The target is the Mycobacterium thioredoxin TrxA.

Target sequence: MATEDLTAANFKQTVHGNDSVLVYVWAPLCAPCDVFAPTYEGSSDKHPDIVHGKVNFETEQELVSAAAVKHLPTLMAFKKGKLVLKQAGIANPAVMDDLVRHLREYRIEPAVAQKACSSPRLRSPQARPEQTRPAAALWLTWLPKT

Starting binder sequence: DNELAKYYEKNRDDYVKYYLRYFKKGVSKERIEQGIELRIDFYKDKPVISKFYKNVLRDFRREARLLQ

The predicted pose of the binder on its target:
């Protein structure tokens, strides 16, 4: 299995110990989660250099609450231990590949990136602006469907 | 406006159908209800979302009874 189960016991070590980590918050008996799961597993096979974690909503209440997850499924991305993306809904494989690419290229300096993000000139991304901006359009707040 | 609430109302039947599919596959009614109730409680600070799941629970219970 290319994806990893994350729990309160291993979450911090996984996120802090790896350069790039994806975290998928899911639940049993969740139809949009069932639809998205193959895409997420496929991404883990295609991009084995990036940790693809899963957090079970029902058994990891503390983690889910601390992450302020509002919808299922929700995808989070961490770069060097810092949360850089949290997005509800489902993504197709092309959107997942694009997210992975942006995560690989994402530049973050803890202090500098935080100051830049708090600036009204948010158009000054943490790294040089990238031309393909599906991430900016990726507030895929799709409600579960199908 | 109330566009969000209207969107949830439009999708309620689809959610109920998904839960009924699990029921038809042999997942117990009580297990499905537990899953929905956990969502209602988790979203208690989001009234539009928690109300949606309350309506899904009500409709699921009604439809599940009609199946058996």
């Amino acid at each position: 299995m290319a994806t990893e189960d994350l729990t309160a016991a291993n979450f911090k070590q996984t996120v802090h110990g790896n350069d790039s980590v994806l975290v998928y918050v899911w639940a049993p008996l969740c139809a949009p989660c069932d639809v998205f799961a193959p895409t997420y597993e496929g991404s883990s096979d295609k991009h084995p250099d990036i940790v693809h974690g899963k957090v079970n909503f029902e058994t990891e209440q503390e983690l889910v609450s601390a992450a302020a997850v509002k919808h299922l499924p929700t995808l989070m991305a961490f770069k060097k231990g810092k949360l850089v993306l949290k997005q509800a809904g489902i993504a197709n494989p092309a959107v997942m590949d694009d997210l992975v690419r942006h995560l690989r290229e994402y530049r973050i300096e803890p202090a500098v990136a935080q100051k830049a993000c708090s600036s009204p000139r948010l158009r000054s991304p943490q790294a040089r602006p990238e031309q393909t901006r599906p991430a900016a359009a990726l507030w895929l707040t799709w409600l579960p469907k199908t | 406006d109330n566009e969000l609430a209207k969107y949830y109302e439009k999708n309620r039947d689809d959610y109920v159908k998904y839960y009924l599919r699990y029921f038809k596959k042999g997942v117990s009614k009580e297990r499905i209800e537990q899953g929905i109730e956990l969502r209602i409680d988790f979203y208690k600070d989001k009234p539009v979302i928690s109300k949606f799941y309350k309506n899904v629970l009500r409709d699921f219970r009604r439809e599940a009874r009609l199946l058996q």

All structures and binding outcomes here are predictions from computer models of the target–binder complex, not measurements.

## Variant 1: Tyr19Phe

Tyr19Phe, in the binder's first helix, is predicted to impair binding. Tyr19 only grazes target Leu29, yet without its hydroxyl the binder has no reliably modeled placement. So light a contact does not explain the loss. The starting design remains the parent sequence.

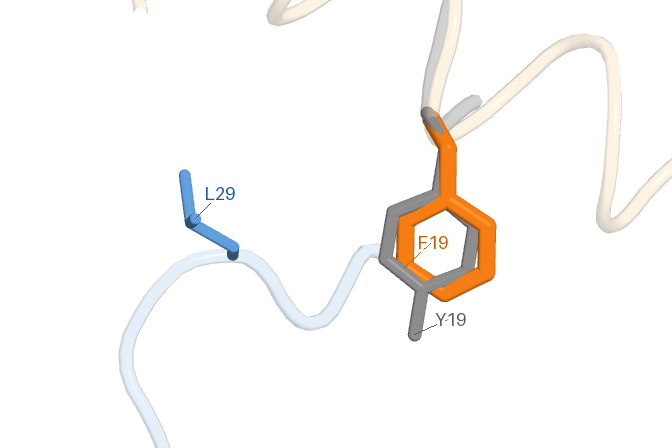
Tyr19Phe near target Leu29, overlaid on the earlier pose, with the old side chain gray, the new one orange and target residues blue. Dashes in these pictures mark polar contacts in a single prediction; only those that persist from model to model count as bonds in the text.

## Variant 2: Lys29Ala and Gly35Ala

With Lys29Ala and Gly35Ala, both in helix 2, predicted binding is much stronger. Binder position 29 makes no lasting target contact either way. Gly35 only brushes target Glu58, whereas Ala35 rests against target Leu29 in a shifted pose. The added methyl may supply hydrophobic contact, and alanine generally favors helices, but neither mutation can be credited alone. Both enter the parent sequence.

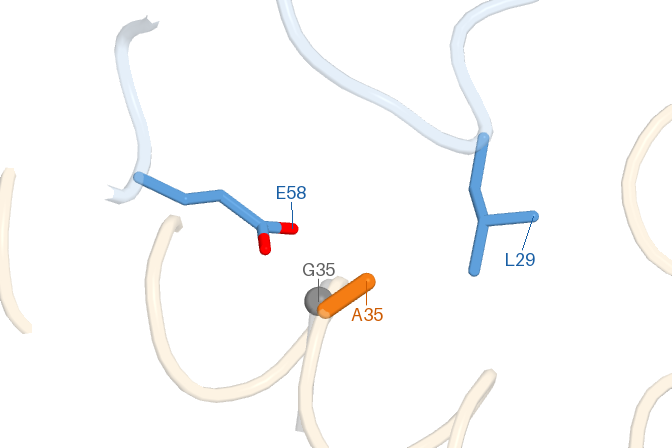
Gly35Ala with target Leu29 and Glu58.

## Variant 3: Arg39Thr and Phe42Val

Pairing Arg39Thr with Phe42Val in helix 2 is expected to reduce affinity. In the parent, Arg39 lies against target Phe57, while Phe42 covers Phe57, Val64 and Ser65. The binder now docks differently, with Thr39 making no stable contact and Val42 meeting Phe57 and His71. Both replacements are smaller and probably cover this patch less well. Neither is kept.

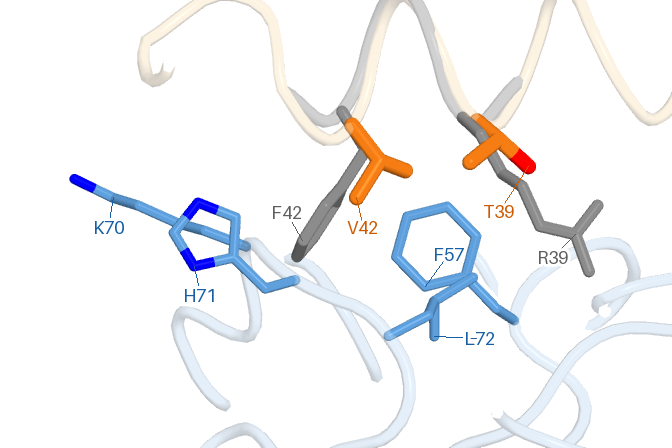
Phe42Val and Arg39Thr with target Phe57, Lys70, His71 and Leu72, the old binder overlaid on the new pose.

## Variant 4: Phe42Ile

Phe42Ile alone is predicted to destabilize the complex severely. The ring that spanned target Phe57, Val64 and Ser65 is gone, and no dependable binding arrangement emerges. Isoleucine is also hydrophobic, so shape probably matters: a chain that branches near the backbone lacks a ring's reach and flat face. Phe42 stays.

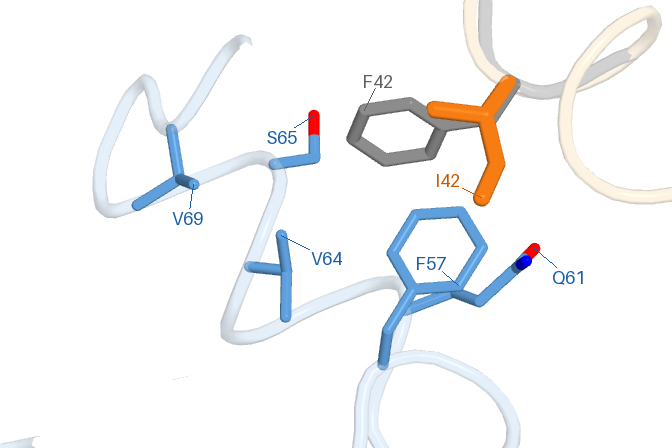
Phe42Ile overlaid on the earlier pose, with target Phe57, Gln61, Val64, Ser65 and Val69.

## Variant 5: Lys46Asp

The Lys46Asp variant, changed in the loop after helix 2, is predicted to bind far more tightly. Lys46 sat against target Lys70, putting like charges together. Asp46 has no persistent target contact, so relief of repulsion is a likelier explanation than a new salt bridge.

The pose also shifts. Binder Tyr15 reaches target Ala31, and Tyr18 gains contact with Leu29 and a hydrogen bond to the Cys30 backbone. Binder Tyr22 loses its own bond to that backbone, while Val27 and Arg39 leave target Leu29 and Phe57, respectively. Asp46 joins the parent sequence.

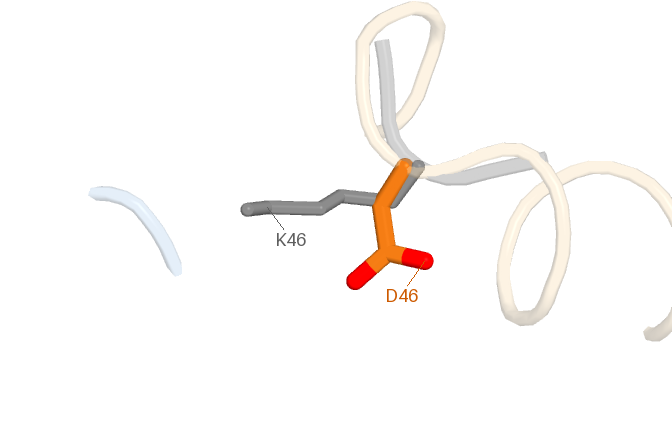
Lys46Asp, with the old binder overlaid on the new pose and no target residue near enough to draw.

## Variant 6: Tyr18Glu and Ala35Ser

Predicted binding is weaker with Tyr18Glu in helix 1 and Ala35Ser in helix 2. Tyr18 lay across target Leu29, Cys30, Ala31 and Asp34, hydrogen bonding to Asp34 and the Cys30 backbone. Glu18 retains only Ala31, and Ser35 trades contact with Leu29 for a hydrogen bond to target Glu58.

As the binder shifts, its Tyr22 and Val27 gain contacts on this stretch while Tyr15 and Tyr19 lose theirs. More polar side chains may suit the surface around target Leu29 poorly, though the two effects cannot be separated. The parent is unchanged.

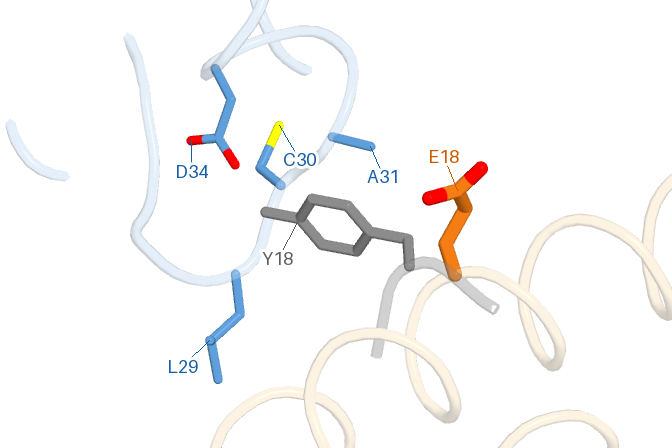
Tyr18Glu with target Leu29, Cys30, Ala31 and Asp34.

## Variant 7: Tyr43Trp

Tyr43Trp, in helix 2, is expected to enhance affinity. Tyr43 touched target His71 and hydrogen bonded to the Leu72 backbone. The larger indole spreads over Phe57, Val69, Lys70 and Leu72 and bonds to the Val69 backbone, plausibly burying more nonpolar surface while keeping a polar anchor.

Helix 1 adjusts too: binder Leu4 meets target Lys70, Tyr7 meets His71, and Tyr8 bonds to the Lys70 backbone. In exchange, Tyr15 leaves Ala31, and Tyr18 gives up Leu29 and its bond to Cys30. This variant becomes the parent sequence.

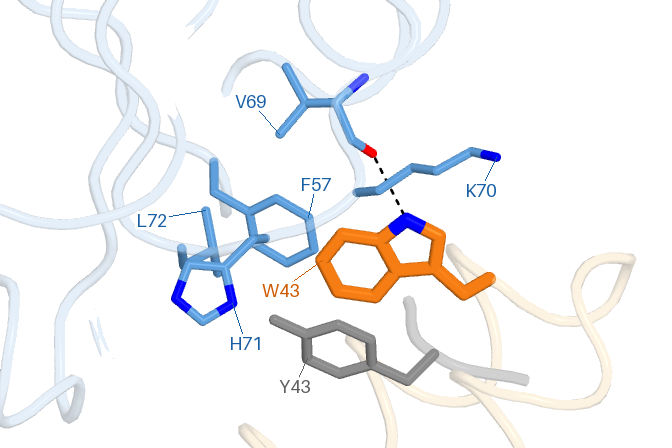
Tyr43Trp with target Phe57, Val69, Lys70, His71 and Leu72.

## Variant 8: Lys54Arg

Lys54Arg in helix 3 leaves predicted binding about the same. The charge is preserved, and neither side chain consistently touches the target. Binder Leu4 loses contact with target Lys70 at no evident cost. The parent keeps Lys54.

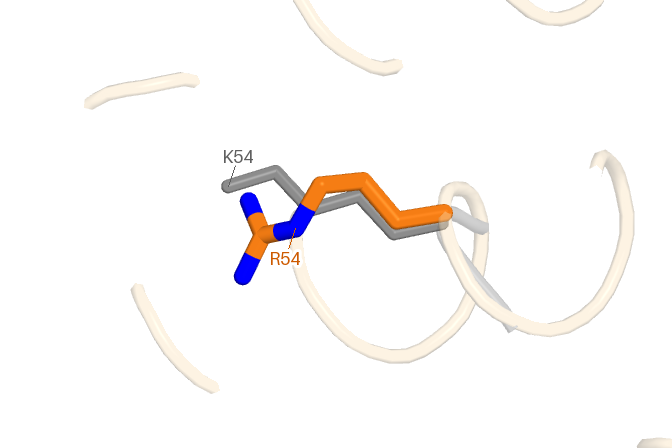
Lys54Arg, with no target residue close enough to show.

## Variant 9: Gln34Glu

Expected affinity hardly changes with Gln34Glu. Although it sits in helix 2, binder position 34 has no regular partner on the target before or after, which may be why the added charge is tolerated. It is not carried forward.

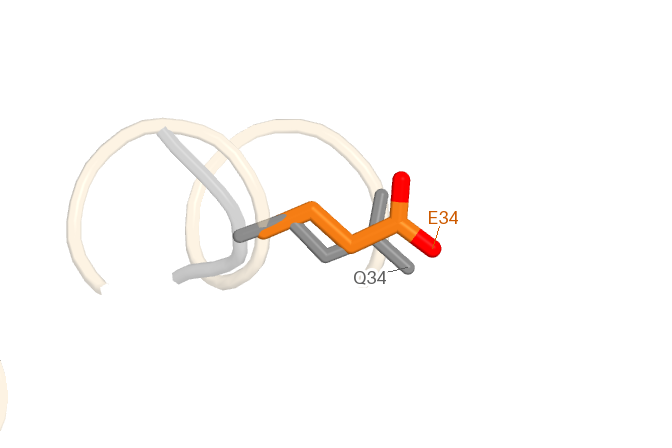
Gln34Glu, with no target residue within drawing range.

## Variant 10: Tyr18Asn and Tyr22Pro

Together, Tyr18Asn and Tyr22Pro in helix 1 are predicted to impair binding greatly. In the parent, Tyr18 touches target Ala31, while Tyr22 leans on Leu29 and hydrogen bonds to Asp34 and the backbone of Cys30 and Ala31. The variant cannot be placed with confidence. Proline offers neither the ring nor the hydroxyl and may distort the helix, though Asn18 could contribute as well. Both tyrosines stay.

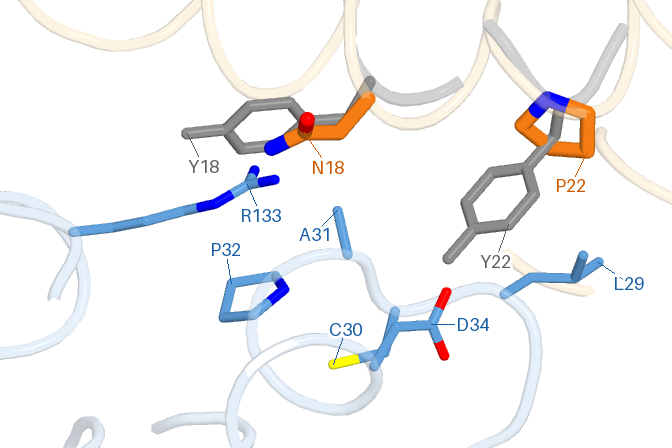
Tyr22Pro and Tyr18Asn overlaid on the earlier pose, with target Leu29, Cys30, Ala31, Pro32, Asp34 and Arg133.

## Variant 11: Leu4Glu and Phe42Met

With Leu4Glu and Phe42Met, the design is predicted to bind much more weakly. Leu4, in helix 1, touched target Lys70, but Glu4 merely skims Arg133 in a different docking arrangement. Met42 keeps Phe57 but exchanges Gln61, Val64 and Ser65 for His71 and Leu72. A flexible chain may hold the original site less well than a ring, although this pair cannot establish that. Both mutations are dropped.

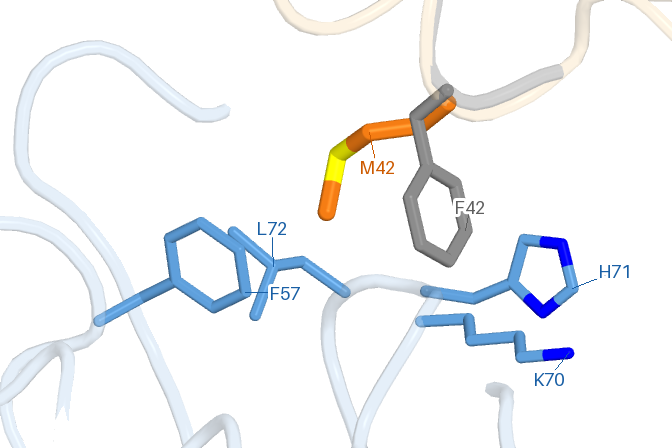
Phe42Met with target Phe57, Lys70, His71 and Leu72, the old binder overlaid on the new pose.

## Variant 12: Phe42Tyr

Phe42Tyr is expected to reduce affinity. The ring still meets target Phe57, Val64 and Ser65 but loses Gln61. Its hydroxyl bonds to the backbone of Val64 and Ser65, and binder Tyr8 gains contact with His71. Extra hydrogen bonds need not help: accommodating the hydroxyl and stripping away its water may cost more than they return. The parent retains Phe42.

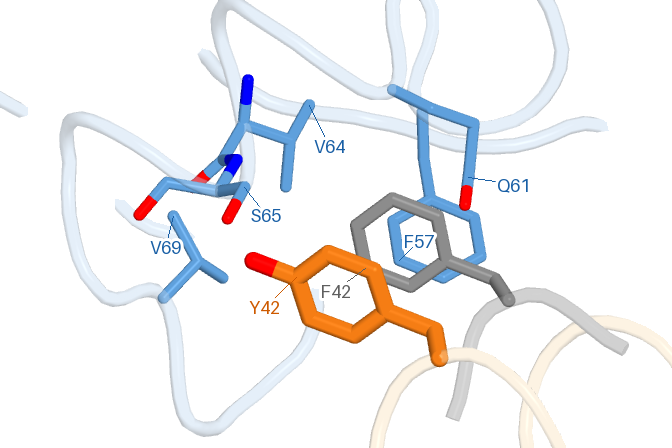
Phe42Tyr with target Phe57, Gln61, Val64, Ser65 and Val69.

## Variant 13: Tyr22Phe and Arg31Glu

Predicted binding is far weaker with Tyr22Phe and Arg31Glu, and the modeled placement becomes uncertain. Phe22 lacks the hydroxyl for bonding to target Cys30, Ala31 and Asp34. Arg31, in helix 2, lay against target Leu29 and formed a salt bridge with Glu58, which a glutamate would tend to repel. Either change could be responsible, and neither is adopted.

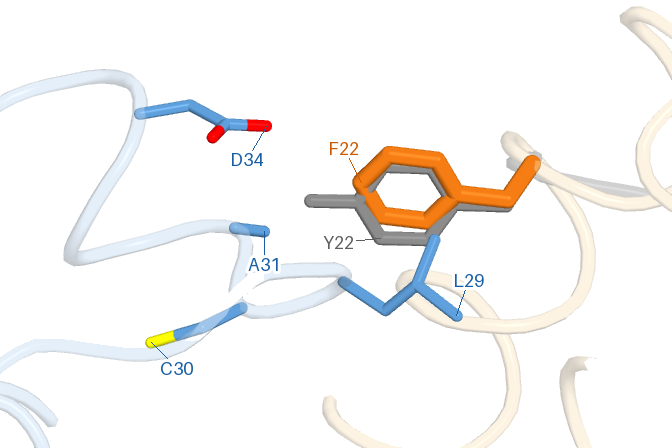
Tyr22Phe overlaid on the earlier pose, with target Leu29, Cys30, Ala31 and Asp34.

## Variant 14: Glu37Asn

Glu37Asn in helix 2 has little effect on predicted binding. Neither residue engages the target steadily, so this charge appears dispensable for the interface. The parent stays as it is.

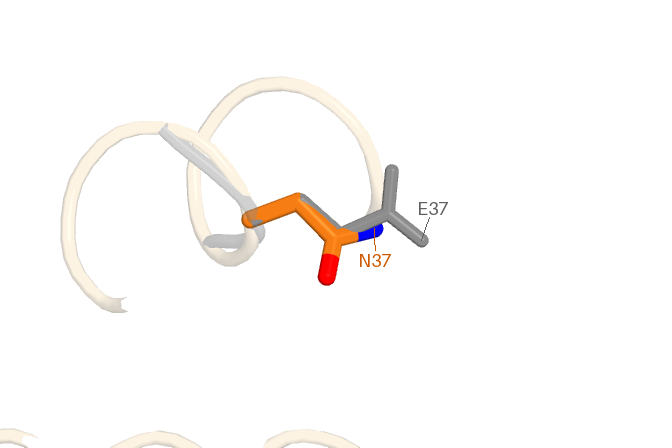
Glu37Asn, with no target residue near enough to appear.

## Variant 15: Asn2Leu

Asn2Leu, at the start of helix 1, leaves expected affinity essentially unchanged. Position 2 forms no lasting contact in either version. Elsewhere, binder Tyr7 meets target Leu143 and Tyr18 bonds to the Pro144 backbone, but these contacts near the target's C-terminus bring no evident benefit. Asn2 is retained.

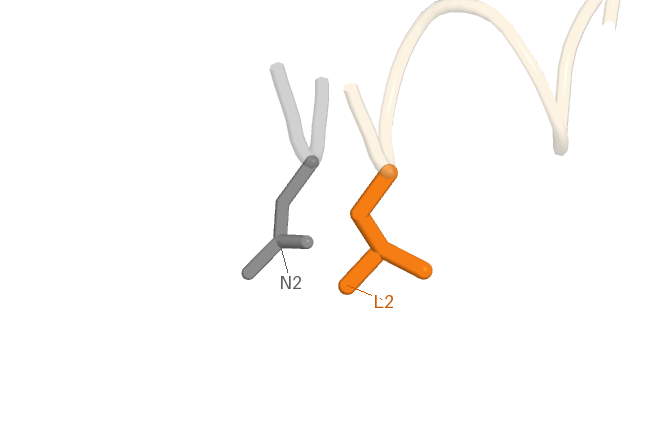
Asn2Leu, with no target residue close enough to draw.

## Variant 16: Arg31Met

Arg31Met is predicted to destabilize the complex greatly. No convincing pose is found. Methionine could in principle mimic arginine's nonpolar contact with target Leu29, but it cannot form the salt bridge to Glu58. This single mutation suggests that the charged tip matters, consistent with the earlier variant containing Arg31Glu. Arg31 stays.

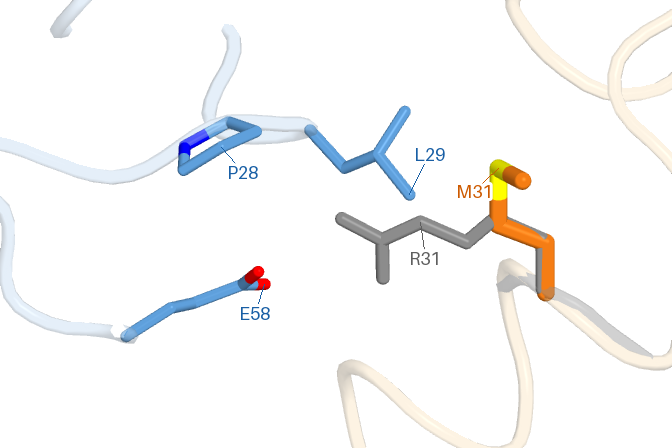
Arg31Met overlaid on the earlier pose, with target Pro28, Leu29 and Glu58.

## Variant 17: Phe42Met

On its own, Phe42Met is expected to reduce affinity sharply. The binder sits differently, with Met42 against target Phe57 and Leu72 and away from Gln61, Val64 and Ser65. This mutation therefore suffices for a large predicted loss without Leu4Glu, supporting the need for a rigid ring. It is discarded.

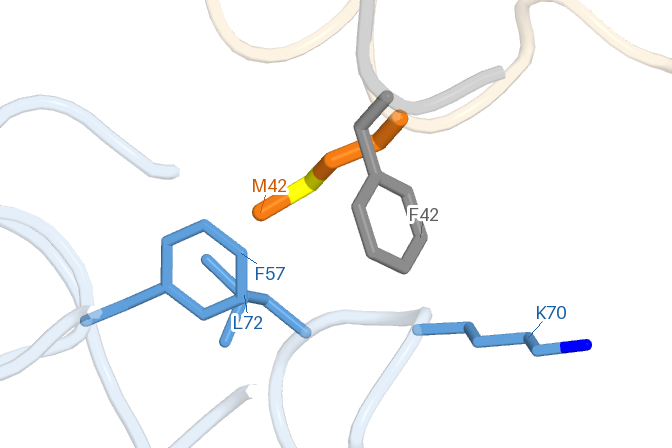
Phe42Met with target Phe57, Lys70 and Leu72, the old binder overlaid on the new pose.

## Variant 18: Leu38Phe and Phe42Glu

Combining Leu38Phe and Phe42Glu in helix 2 makes predicted binding much weaker. Leu38 touched target Phe57, Glu58 and Gln61, while Phe38 keeps only Phe57 in a changed pose. Glu42 leaves the phenylalanine's site to contact His71 and hydrogen bond to it and the Leu72 backbone. A carboxylate probably suits the Phe57 and Val64 patch poorly, but the share due to Phe38 is unknown. Neither is kept.

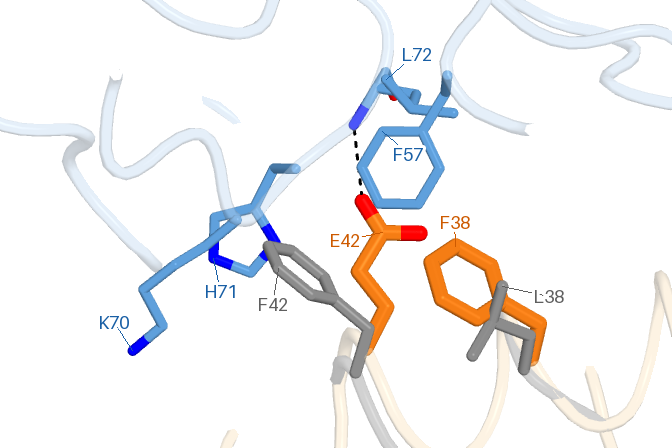
Phe42Glu and Leu38Phe with target Phe57, Lys70, His71 and Leu72, the old binder overlaid on the new pose.

## Variant 19: Phe42Ile and Asp46Ser

The variant with Phe42Ile and Asp46Ser is predicted to bind far more weakly. It has no well-defined position on the target. Isoleucine removes the ring from the Phe57 patch, and serine removes a negative charge that lightly touched target Lys70. Phe42Ile alone produced a similar result in an earlier parent, so little can be inferred about Ser46. The parent is retained.

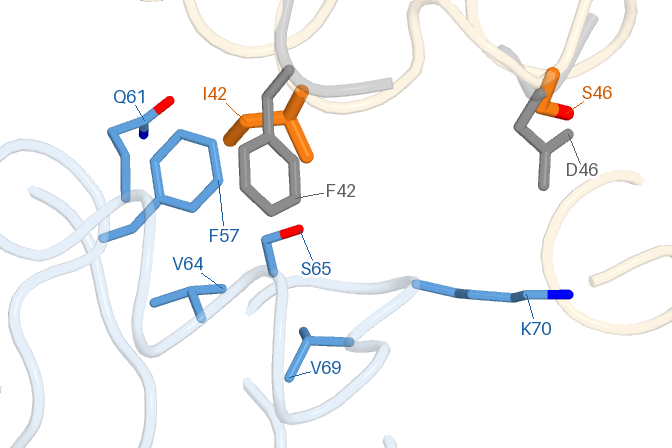
Phe42Ile and Asp46Ser overlaid on the earlier pose, with target Phe57, Gln61, Val64, Ser65, Val69 and Lys70.

## The resulting design

The best design carries Lys29Ala, Gly35Ala, Tyr43Trp and Lys46Asp. Its interface is modeled with confidence, and its predicted binding is much stronger than the starting binder's.

Final binder sequence: DNELAKYYEKNRDDYVKYYLRYFKKGVSAERIEQAIELRIDFWKDDPVISKFYKNVLRDFRREARLLQ

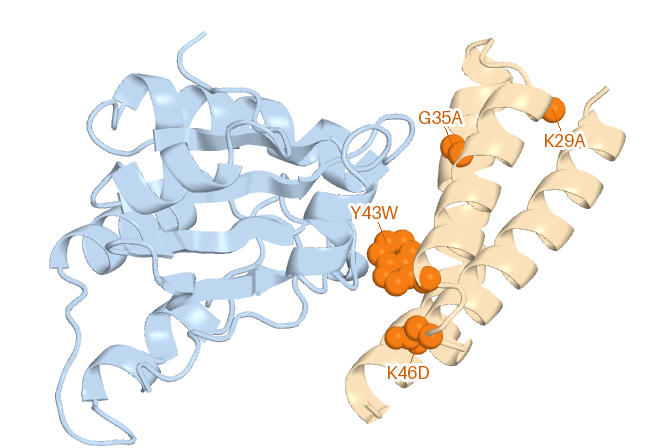
The final complex, with the target pale blue, the binder pale orange and side chains that differ from the start as orange spheres.

## What the target wants

Around target Phe57, the predictions favor aromatic side chains on helix 2. Phenylalanine at binder position 42 reaches Gln61, Val64 and Ser65, and every variant replacing it fares worse, even with tyrosine. Tryptophan at 43 extends coverage to Val69, Lys70 and Leu72. Leu38 and Arg39 also touch Phe57, and Arg39 bonds to the backbone of Pro28 and Leu29, though neither was mutated alone.

Around target Leu29, the models favor nonpolar contact combined with polar anchors: arginine at binder position 31 for the salt bridge to Glu58, and tyrosine at 22 for hydrogen bonds to Cys30, Ala31 and Asp34. Tyr18 and Ala35 add nearby contacts, but the evidence for positions 18, 22 and 35 comes only from paired mutations. Tyr19 is also preferred over phenylalanine.

Near target Lys70, the predictions favor aspartate over lysine at binder position 46. They argue against placing positive charge there, removing it from position 31, or trading the phenyl ring at 42 for a branched, flexible or more polar side chain. The mutations tried away from the interface at positions 2, 34, 37 and 54 make little predicted difference.